The starting design is an antibody Fv that sits across several strands and a neighbouring helix of its target, a ferrous iron transporter FeoA-like domain-containing protein from Bacillota. All structures and binding outcomes here are computed, not measured.

Target sequence: MEQTIKLSQGRIGNTYTVQKMELPINIEKRLEALGMTHGTSVLILNSKSRGVLIVKVRGTRFALGRNITENIQVGGTA

Starting design: VH: QVQLVQSGAEVKKPGASVKVSCKASGYTFTSHDIHWVRQAPGQGLEWMGWIEIKYEVTNYAQKVQGRVTMTADTSTSTAYMDLRSLRSDDTAVYYCARGVEGIGLEVWGQGTTVTVSS VL: DIVMTQTPLSLSVTPGQPASISCKSSQSVVDYDGKSYLYWYLQKPGQPPQLLIYEASKRFSGVPDRFSGSGSGTDFTLKISRVEAEDVGIYYCMQELDVSYTFGQGTKVEIK

The predicted pose of the binder on its target:
Amino acid sequence: MEQTIKLSQGRIGNTYTVQKMELPINIEKRLEALGMTHGTSVLILNSKSRGVLIVKVRGTRFALGRNITENIQVGGTA
Amino acid sequence: QVQLVQSGAEVKKPGASVKVSCKASGYTFTSHDIHWVRQAPGQGLEWMGWIEIKYEVTNYAQKVQGRVTMTADTSTSTAYMDLRSLRSDDTAVYYCARGVEGIGLEVWGQGTTVTVSS
Amino acid sequence: DIVMTQTPLSLSVTPGQPASISCKSSQSVVDYDGKSYLYWYLQKPGQPPQLLIYEASKRFSGVPDRFSGSGSGTDFTLKISRVEAEDVGIYYCMQELDVSYTFGQGTKVEIK
């Protein structure tokens, strides 16, 4: 059984692997269009207060709000 | 002393673009976000978006999504807001402001008046 | 989007008297850390806005103690215990819960 955490709990400089997203379907579709799907690597570039993360996914940098980062489960292996 | 100094007033026709600059001084430019807020004549404040300077990551208000681009030039400590496909209801004073997480928008530029008329 | 509704939209105050402004959000602005990410700004005539209150109730540096903020969840209040001439302007509440920011429509405060 692989250990997972919420993406919001991730540390700056670490890369995580997306395991599960528990978000409204329209939001999941937008994230999938940005390249965030099961098994995708997510690098945390910066952590803003209140769970907002600046991430890098497939070479693209963007922000994810806490309502998103709290509902994405990631593994520690990338 | 922290300061944000904006470019001068602009007069544009509908369909044109405008690019407003915001030069920062008195702090480490890459350490804070820059926000853009506009105010139509006689109206309230409308948040347009922010740019996280270090990684140049942006987040835009839904109303202007697709028409706005926010950028930064760290070599000149200057943030830019480029608004395209201008409409008459884009006539407003445009402010830049420095954001501090959990504190708010504590330093504001002087504002740039953009007038869109045919 | 979180809608911020201010009441009243305008108020006229005798100098030295109190003033009270309400801000109601369409959703809770309390984050998981228990803090309310609710802010108050004053825009004096001809000036950019200035920050007065952060975290619903904390005064920003240099803001006089006659300004006080209160409330939690969805209902917030800014009070001025004794309105002075330099307090004239438009007051805005703002939420900063997530990546998106929203202002209330503003409350104009005048001296009568």

Residues are numbered sequentially along each chain, not by an antibody scheme. Heavy-chain W50, E52, Y55 and V57 in CDR-H2 cover the strand surface around target I54, while heavy-chain D33 forms a salt bridge with target K48. Light-chain D31 and E96 pair with target R66 and R50, respectively. Each trial alters the baseline, meaning the best design so far.

## Trial 1: CDR-H3 and CDR-L1

What happens when heavy-chain G99W is combined with light-chain K35V? The variant is predicted to bind far better and becomes the baseline.

Neither original residue holds a steady contact. The tryptophan hydrogen-bonds to the backbone of target K48, whereas the valine only grazes target R50. The target lysine also gains packing from heavy-chain D33 and a hydrogen bond from heavy-chain H35. Enclosing it may explain the gain, though the substitutions are not tested separately.

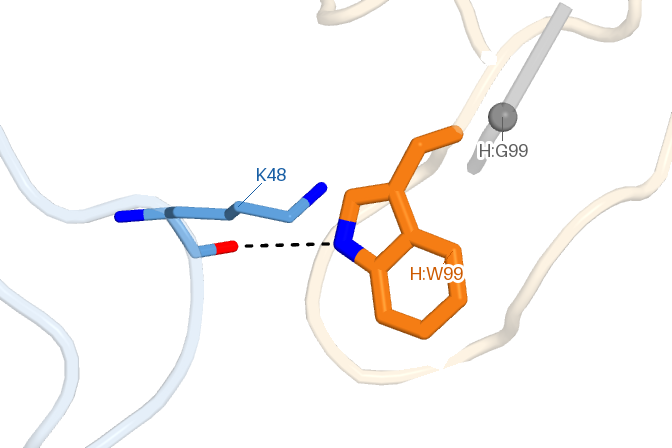
Heavy-chain G99W beside target K48, with the old side chain gray, the new one orange and the target blue. Throughout, dashed lines are the polar contacts of just the one model drawn; the description keeps to bonds found in a majority of the models.

## Trial 2: Longer acids and a glutamine

How does heavy-chain D33E/W50Q fare alongside light-chain D31E? It is predicted to bind far worse.

In the baseline, heavy-chain W50 lies against target K48, I54 and A63, and the aspartates pair with target K48 and R66. The variant cannot be placed reliably, so its contacts are unknown. Glutamine lacks tryptophan's broad nonpolar face, and longer acids may misalign the salt bridges.

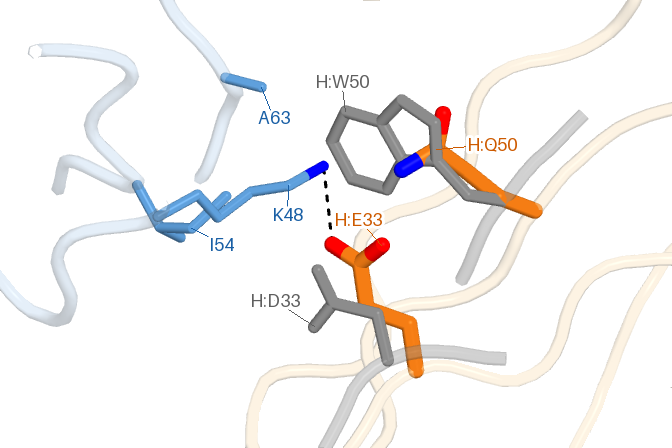
Heavy-chain D33E/W50Q with target K48, I54 and A63.

## Trial 3: Redistributing aromatic rings

What if heavy-chain W50Q/V57Y accompanies light-chain Y32T? Predicted binding is far worse.

Besides removing the tryptophan, this replaces a valine resting on target I54, R61 and F62 and a tyrosine resting on target E70. No dependable complex emerges. Both W50Q variants fare badly, which casts suspicion on that substitution without isolating it.

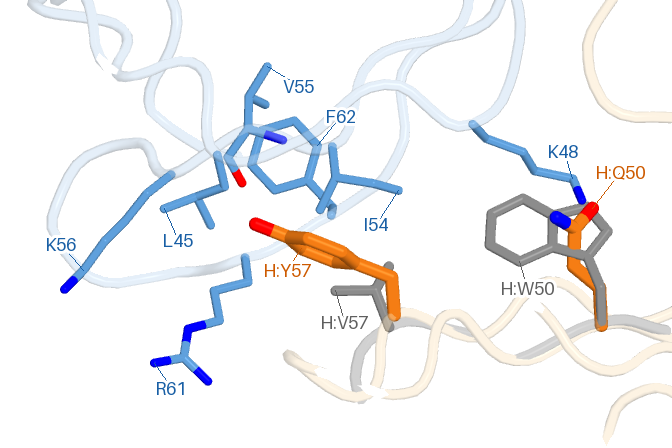
Heavy-chain W50Q/V57Y, laid onto the baseline pose, near target K48, I54, R61 and F62.

## Trial 4: Smaller light-chain residues

What does light-chain Y37L/E96D do? This pair is predicted to bind worse.

In the baseline, light-chain Y37 in CDR-L1 hydrogen-bonds to target R50 and leans on target R66. Light-chain E96 in CDR-L3 forms a salt bridge with the latter and a hydrogen bond with target S49. Leucine keeps no steady contact and aspartate only brushes that serine, suggesting that reach matters here.

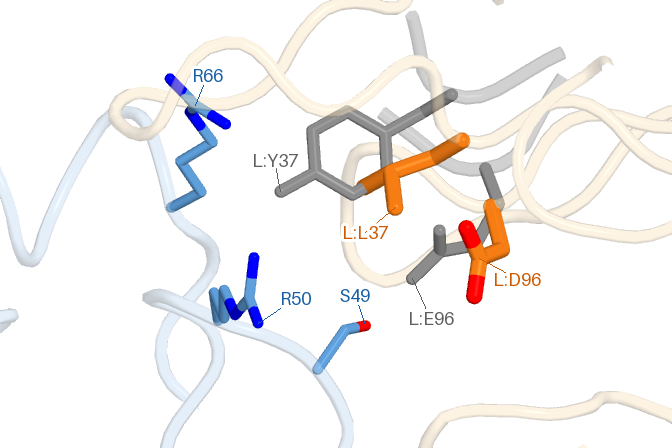
Light-chain Y37L/E96D with target S49, R50 and R66.

## Trial 5: Smaller heavy-chain residues

Does heavy-chain Y55N/E106D help or hurt? The design is predicted to bind worse.

Heavy-chain Y55 covers target L45, N46 and R61. Asparagine keeps the backbone hydrogen bond to target R61, but its packing is limited to target L45 and I54. Light-chain Y37 also loses its bond to target R50. Heavy-chain position 106 has no steady contact with either acid, so contacts cannot explain any part it plays.

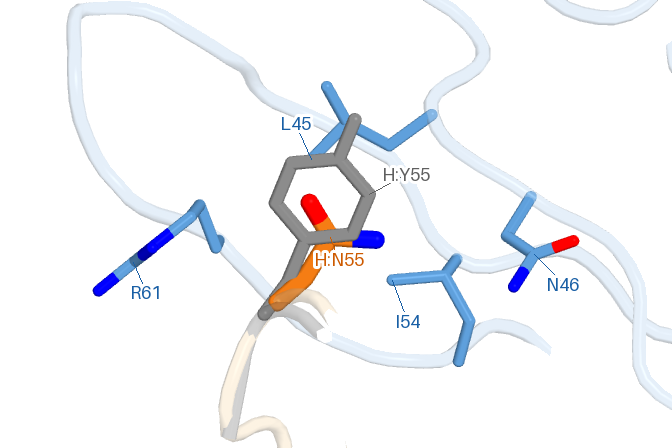
Heavy-chain Y55N among target L45, N46, I54 and R61.

## Trial 6: Glutamine and histidine

Where does light-chain Y32Q/D98H lead? It is predicted to bind better, and both substitutions are carried forward.

Glutamine retains the tyrosine's packing against target E70 and adds hydrogen bonds to target K6 and E70. In CDR-L3, the aspartate meets target G65 and the backbone of R66; histidine instead lies against target R66 and N67, bonding to the latter's backbone. Either may suit this polar helix, although light-chain D31 loses its packing and ends up near the like-charged target E70. Light-chain Y37 switches its hydrogen bond from target R50 to R66.

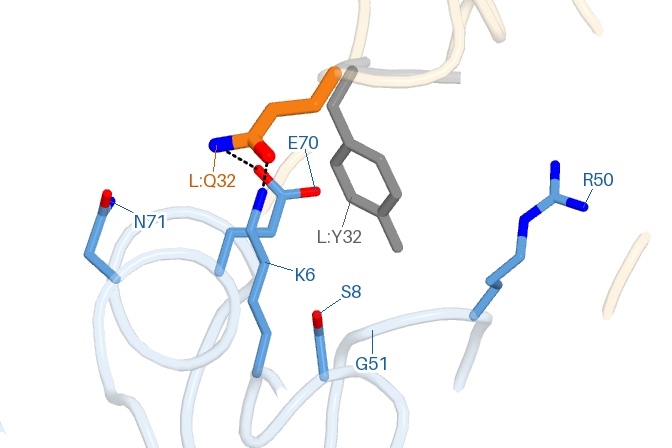
Light-chain Y32Q with nearby target residues, including K6 and E70.

## Trial 7: Replacing glutamates

What follows from heavy-chain E52Y with light-chain E96Q? The result is predicted to bind far worse.

Heavy-chain E52 hydrogen-bonds to target N46 and touches target I54, where tyrosine may be too bulky. Neutral glutamine cannot reproduce the salt bridge from light-chain E96 to target R66. Both explanations are inferences, since the variant's placement is uncertain.

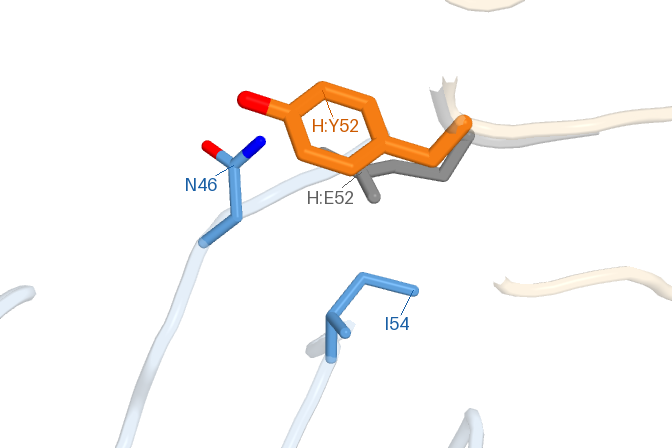
Heavy-chain E52Y, superimposed on the baseline pose, beside target N46 and I54.

## Trial 8: Serines and an aspartate

How about heavy-chain D33S/E101D with light-chain Q32S? This combination is predicted to bind better and becomes the baseline.

Heavy-chain S33 trades the salt bridge to target K48 for a hydrogen bond. Heavy-chain D101 leaves that lysine, stays against target S49 and bonds to the backbone of target R50. Heavy-chain H35 and W99 now press against the lysine, and the tryptophan's hydrogen bond moves to target S49. Smaller neighbours may let these rings settle closer, outweighing the hydrogen bonds lost at light-chain position 32.

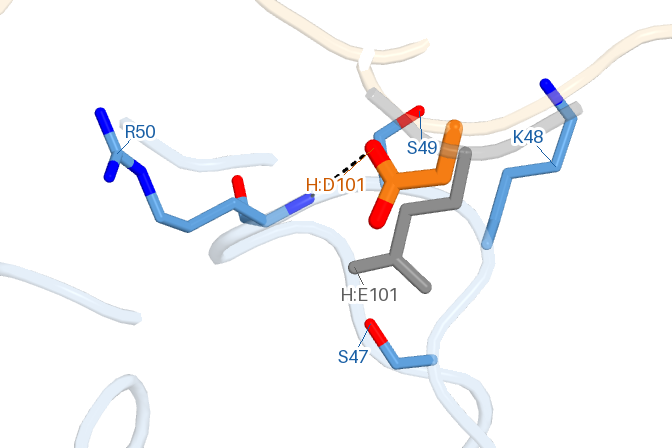
Heavy-chain E101D alongside target S47, K48, S49 and R50.

## Trial 9: Asparagines and a leucine

What is the effect of heavy-chain E52N plus light-chain Y37L/L97N? Binding is predicted to be far worse.

The baseline holds target R66 with light-chain Y37 and a backbone hydrogen bond involving light-chain L97, while heavy-chain E52 meets target N46 and I54. The substitutions could disturb both patches, but there is no trustworthy arrangement to inspect.

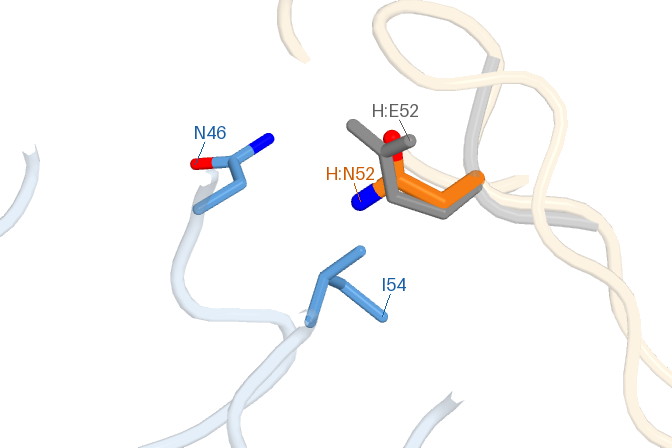
Heavy-chain E52N, placed on the baseline pose, with target N46 and I54.

## Trial 10: Acids in CDR-H1 and CDR-L1

How does heavy-chain S33D with light-chain D31E compare? It is predicted to bind worse.

The salt bridge to target K48 returns, and light-chain E31 reaches target R66. However, heavy-chain H35 and W99 lose their packing against the lysine, and the tryptophan's bond to target S49 disappears. A close fit around the lysine may be worth more than an added charge pair.

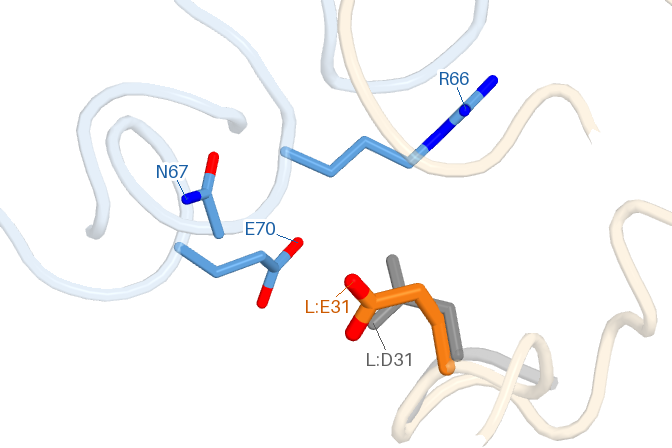
Light-chain D31E near target R66, N67 and E70.

## Trial 11: Larger rings

What comes of heavy-chain E52W with light-chain V99Y? The pair is predicted to bind far worse.

Light-chain V99 only skims target V52, A63, L64 and G65, but loose contact need not mean room for a ring. Tryptophan also replaces the carboxylate beside target N46. Crowding is plausible, though no reliable structure confirms it.

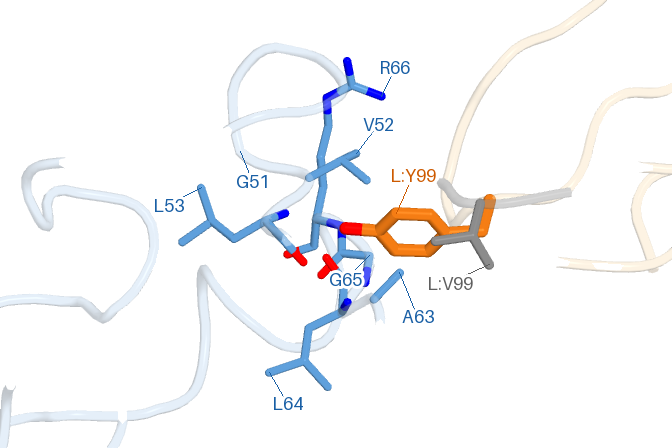
Light-chain V99Y, overlaid on the baseline pose, near target V52, A63, L64 and G65.

## Trial 12: Shifting the charge

What if heavy-chain S33E/K54Y joins light-chain Y37E? This variant is predicted to bind far worse.

Its binding geometry is unresolved. Glutamates might seem suited to target K48 and R66, but they replace a compact serine and an aromatic ring that already engage those residues. Heavy-chain K54 scarcely reaches target N46, so contacts say little about its role.

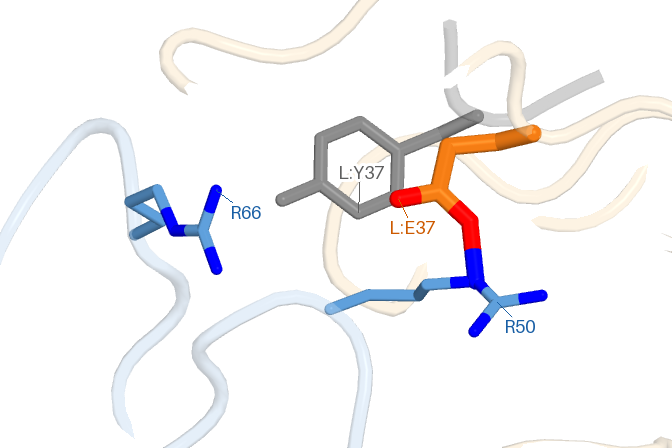
Light-chain Y37E with target R50 and R66.

## Trial 13: Exchanging tyrosines

How does the design respond to heavy-chain Y55V and light-chain Y101W? It is predicted to bind far worse.

Valine probably cannot span target L45, N46 and R61 as tyrosine does. Light-chain Y101 hydrogen-bonds to target K48, and tryptophan is larger and lacks its hydroxyl. Without a credible pose, either change could be responsible.

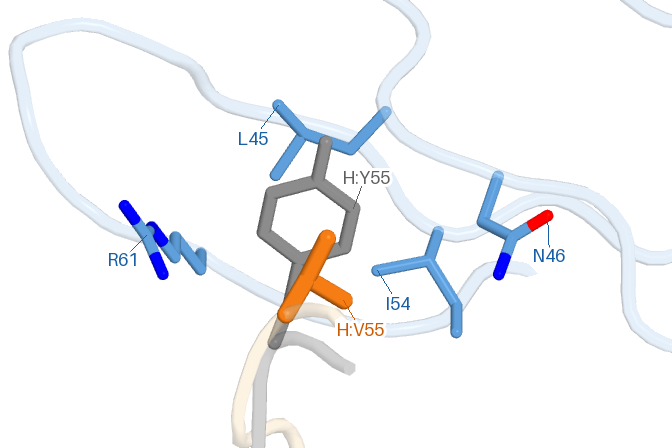
Heavy-chain Y55V beside target L45, N46, I54 and R61.

## Trial 14: Methionine, glutamate and leucine

What do heavy-chain Y55M/D101E and light-chain Y37L do together? Far worse binding is predicted.

The variant, which finds no convincing placement, gives up the rings facing target L45 and R66 and lengthens the acid beside target S49. Methionine and leucine are hydrophobic, but may be poor stand-ins for tyrosine's flat face and polar tip.

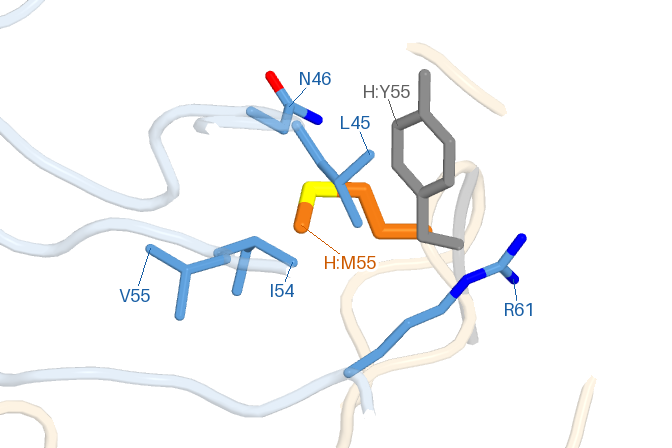
Heavy-chain Y55M, set onto the baseline pose, near target L45, N46, I54 and R61.

## Trial 15: Trimming CDR-L1 and CDR-L3

How does light-chain Y37L/E96D/L97G turn out? It is predicted to bind far worse.

Each original residue hydrogen-bonds to target R66, and none of the replacements keeps a steady contact. Light-chain D31 gains a salt bridge to that arginine, but heavy-chain S33 and W99 lose their bonds to target K48 and S49, suggesting that the disruption spreads across the interface.

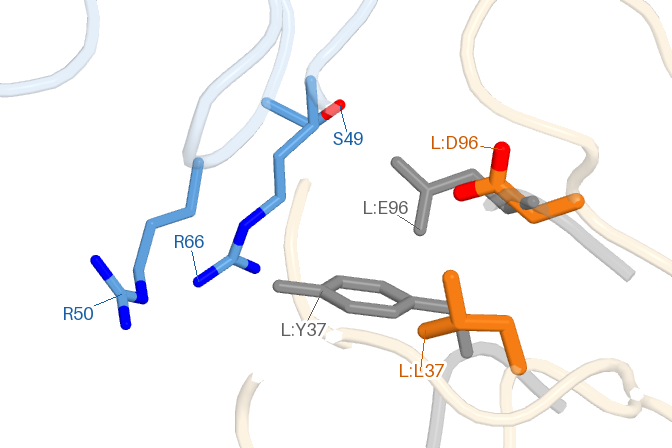
Light-chain Y37L/E96D facing target S49, R50 and R66.

## What the target wants

The best design comes from trial 8 and is predicted to bind far better than the start. It carries heavy-chain D33S/G99W/E101D and light-chain Y32S/K35V/D98H.

Final design: VH: QVQLVQSGAEVKKPGASVKVSCKASGYTFTSHSIHWVRQAPGQGLEWMGWIEIKYEVTNYAQKVQGRVTMTADTSTSTAYMDLRSLRSDDTAVYYCARWVDGIGLEVWGQGTTVTVSS VL: DIVMTQTPLSLSVTPGQPASISCKSSQSVVDSDGVSYLYWYLQKPGQPPQLLIYEASKRFSGVPDRFSGSGSGTDFTLKISRVEAEDVGIYYCMQELHVSYTFGQGTKVEIK

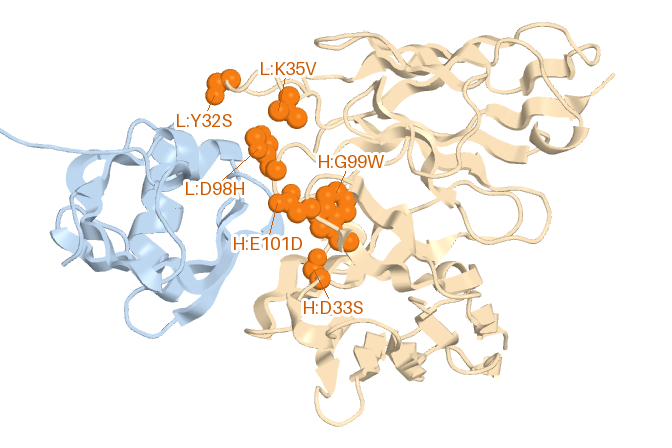
The final complex, with the target pale blue, the binder pale orange and side chains that differ from the start as orange spheres.

Because substitutions come in groups, preferences at single positions remain inferences. Around target K48 and S49, the predictions favor rings that can hydrogen-bond, at heavy-chain H35 and W99 and light-chain Y101, with short polar neighbours at heavy-chain S33 and D101. Across the strands, they favor aromatic heavy-chain W50 and Y55, compact heavy-chain V57, and heavy-chain E52 reaching target N46. At the helix, they favor holding target R66 with light-chain Y37, E96 and H98, combining ring packing with a long acid.

The predictions argue against removing those rings, adding bulk at heavy-chain position 52 or light-chain position 99, shortening or neutralizing light-chain E96, and introducing acids simply because the target surface is basic.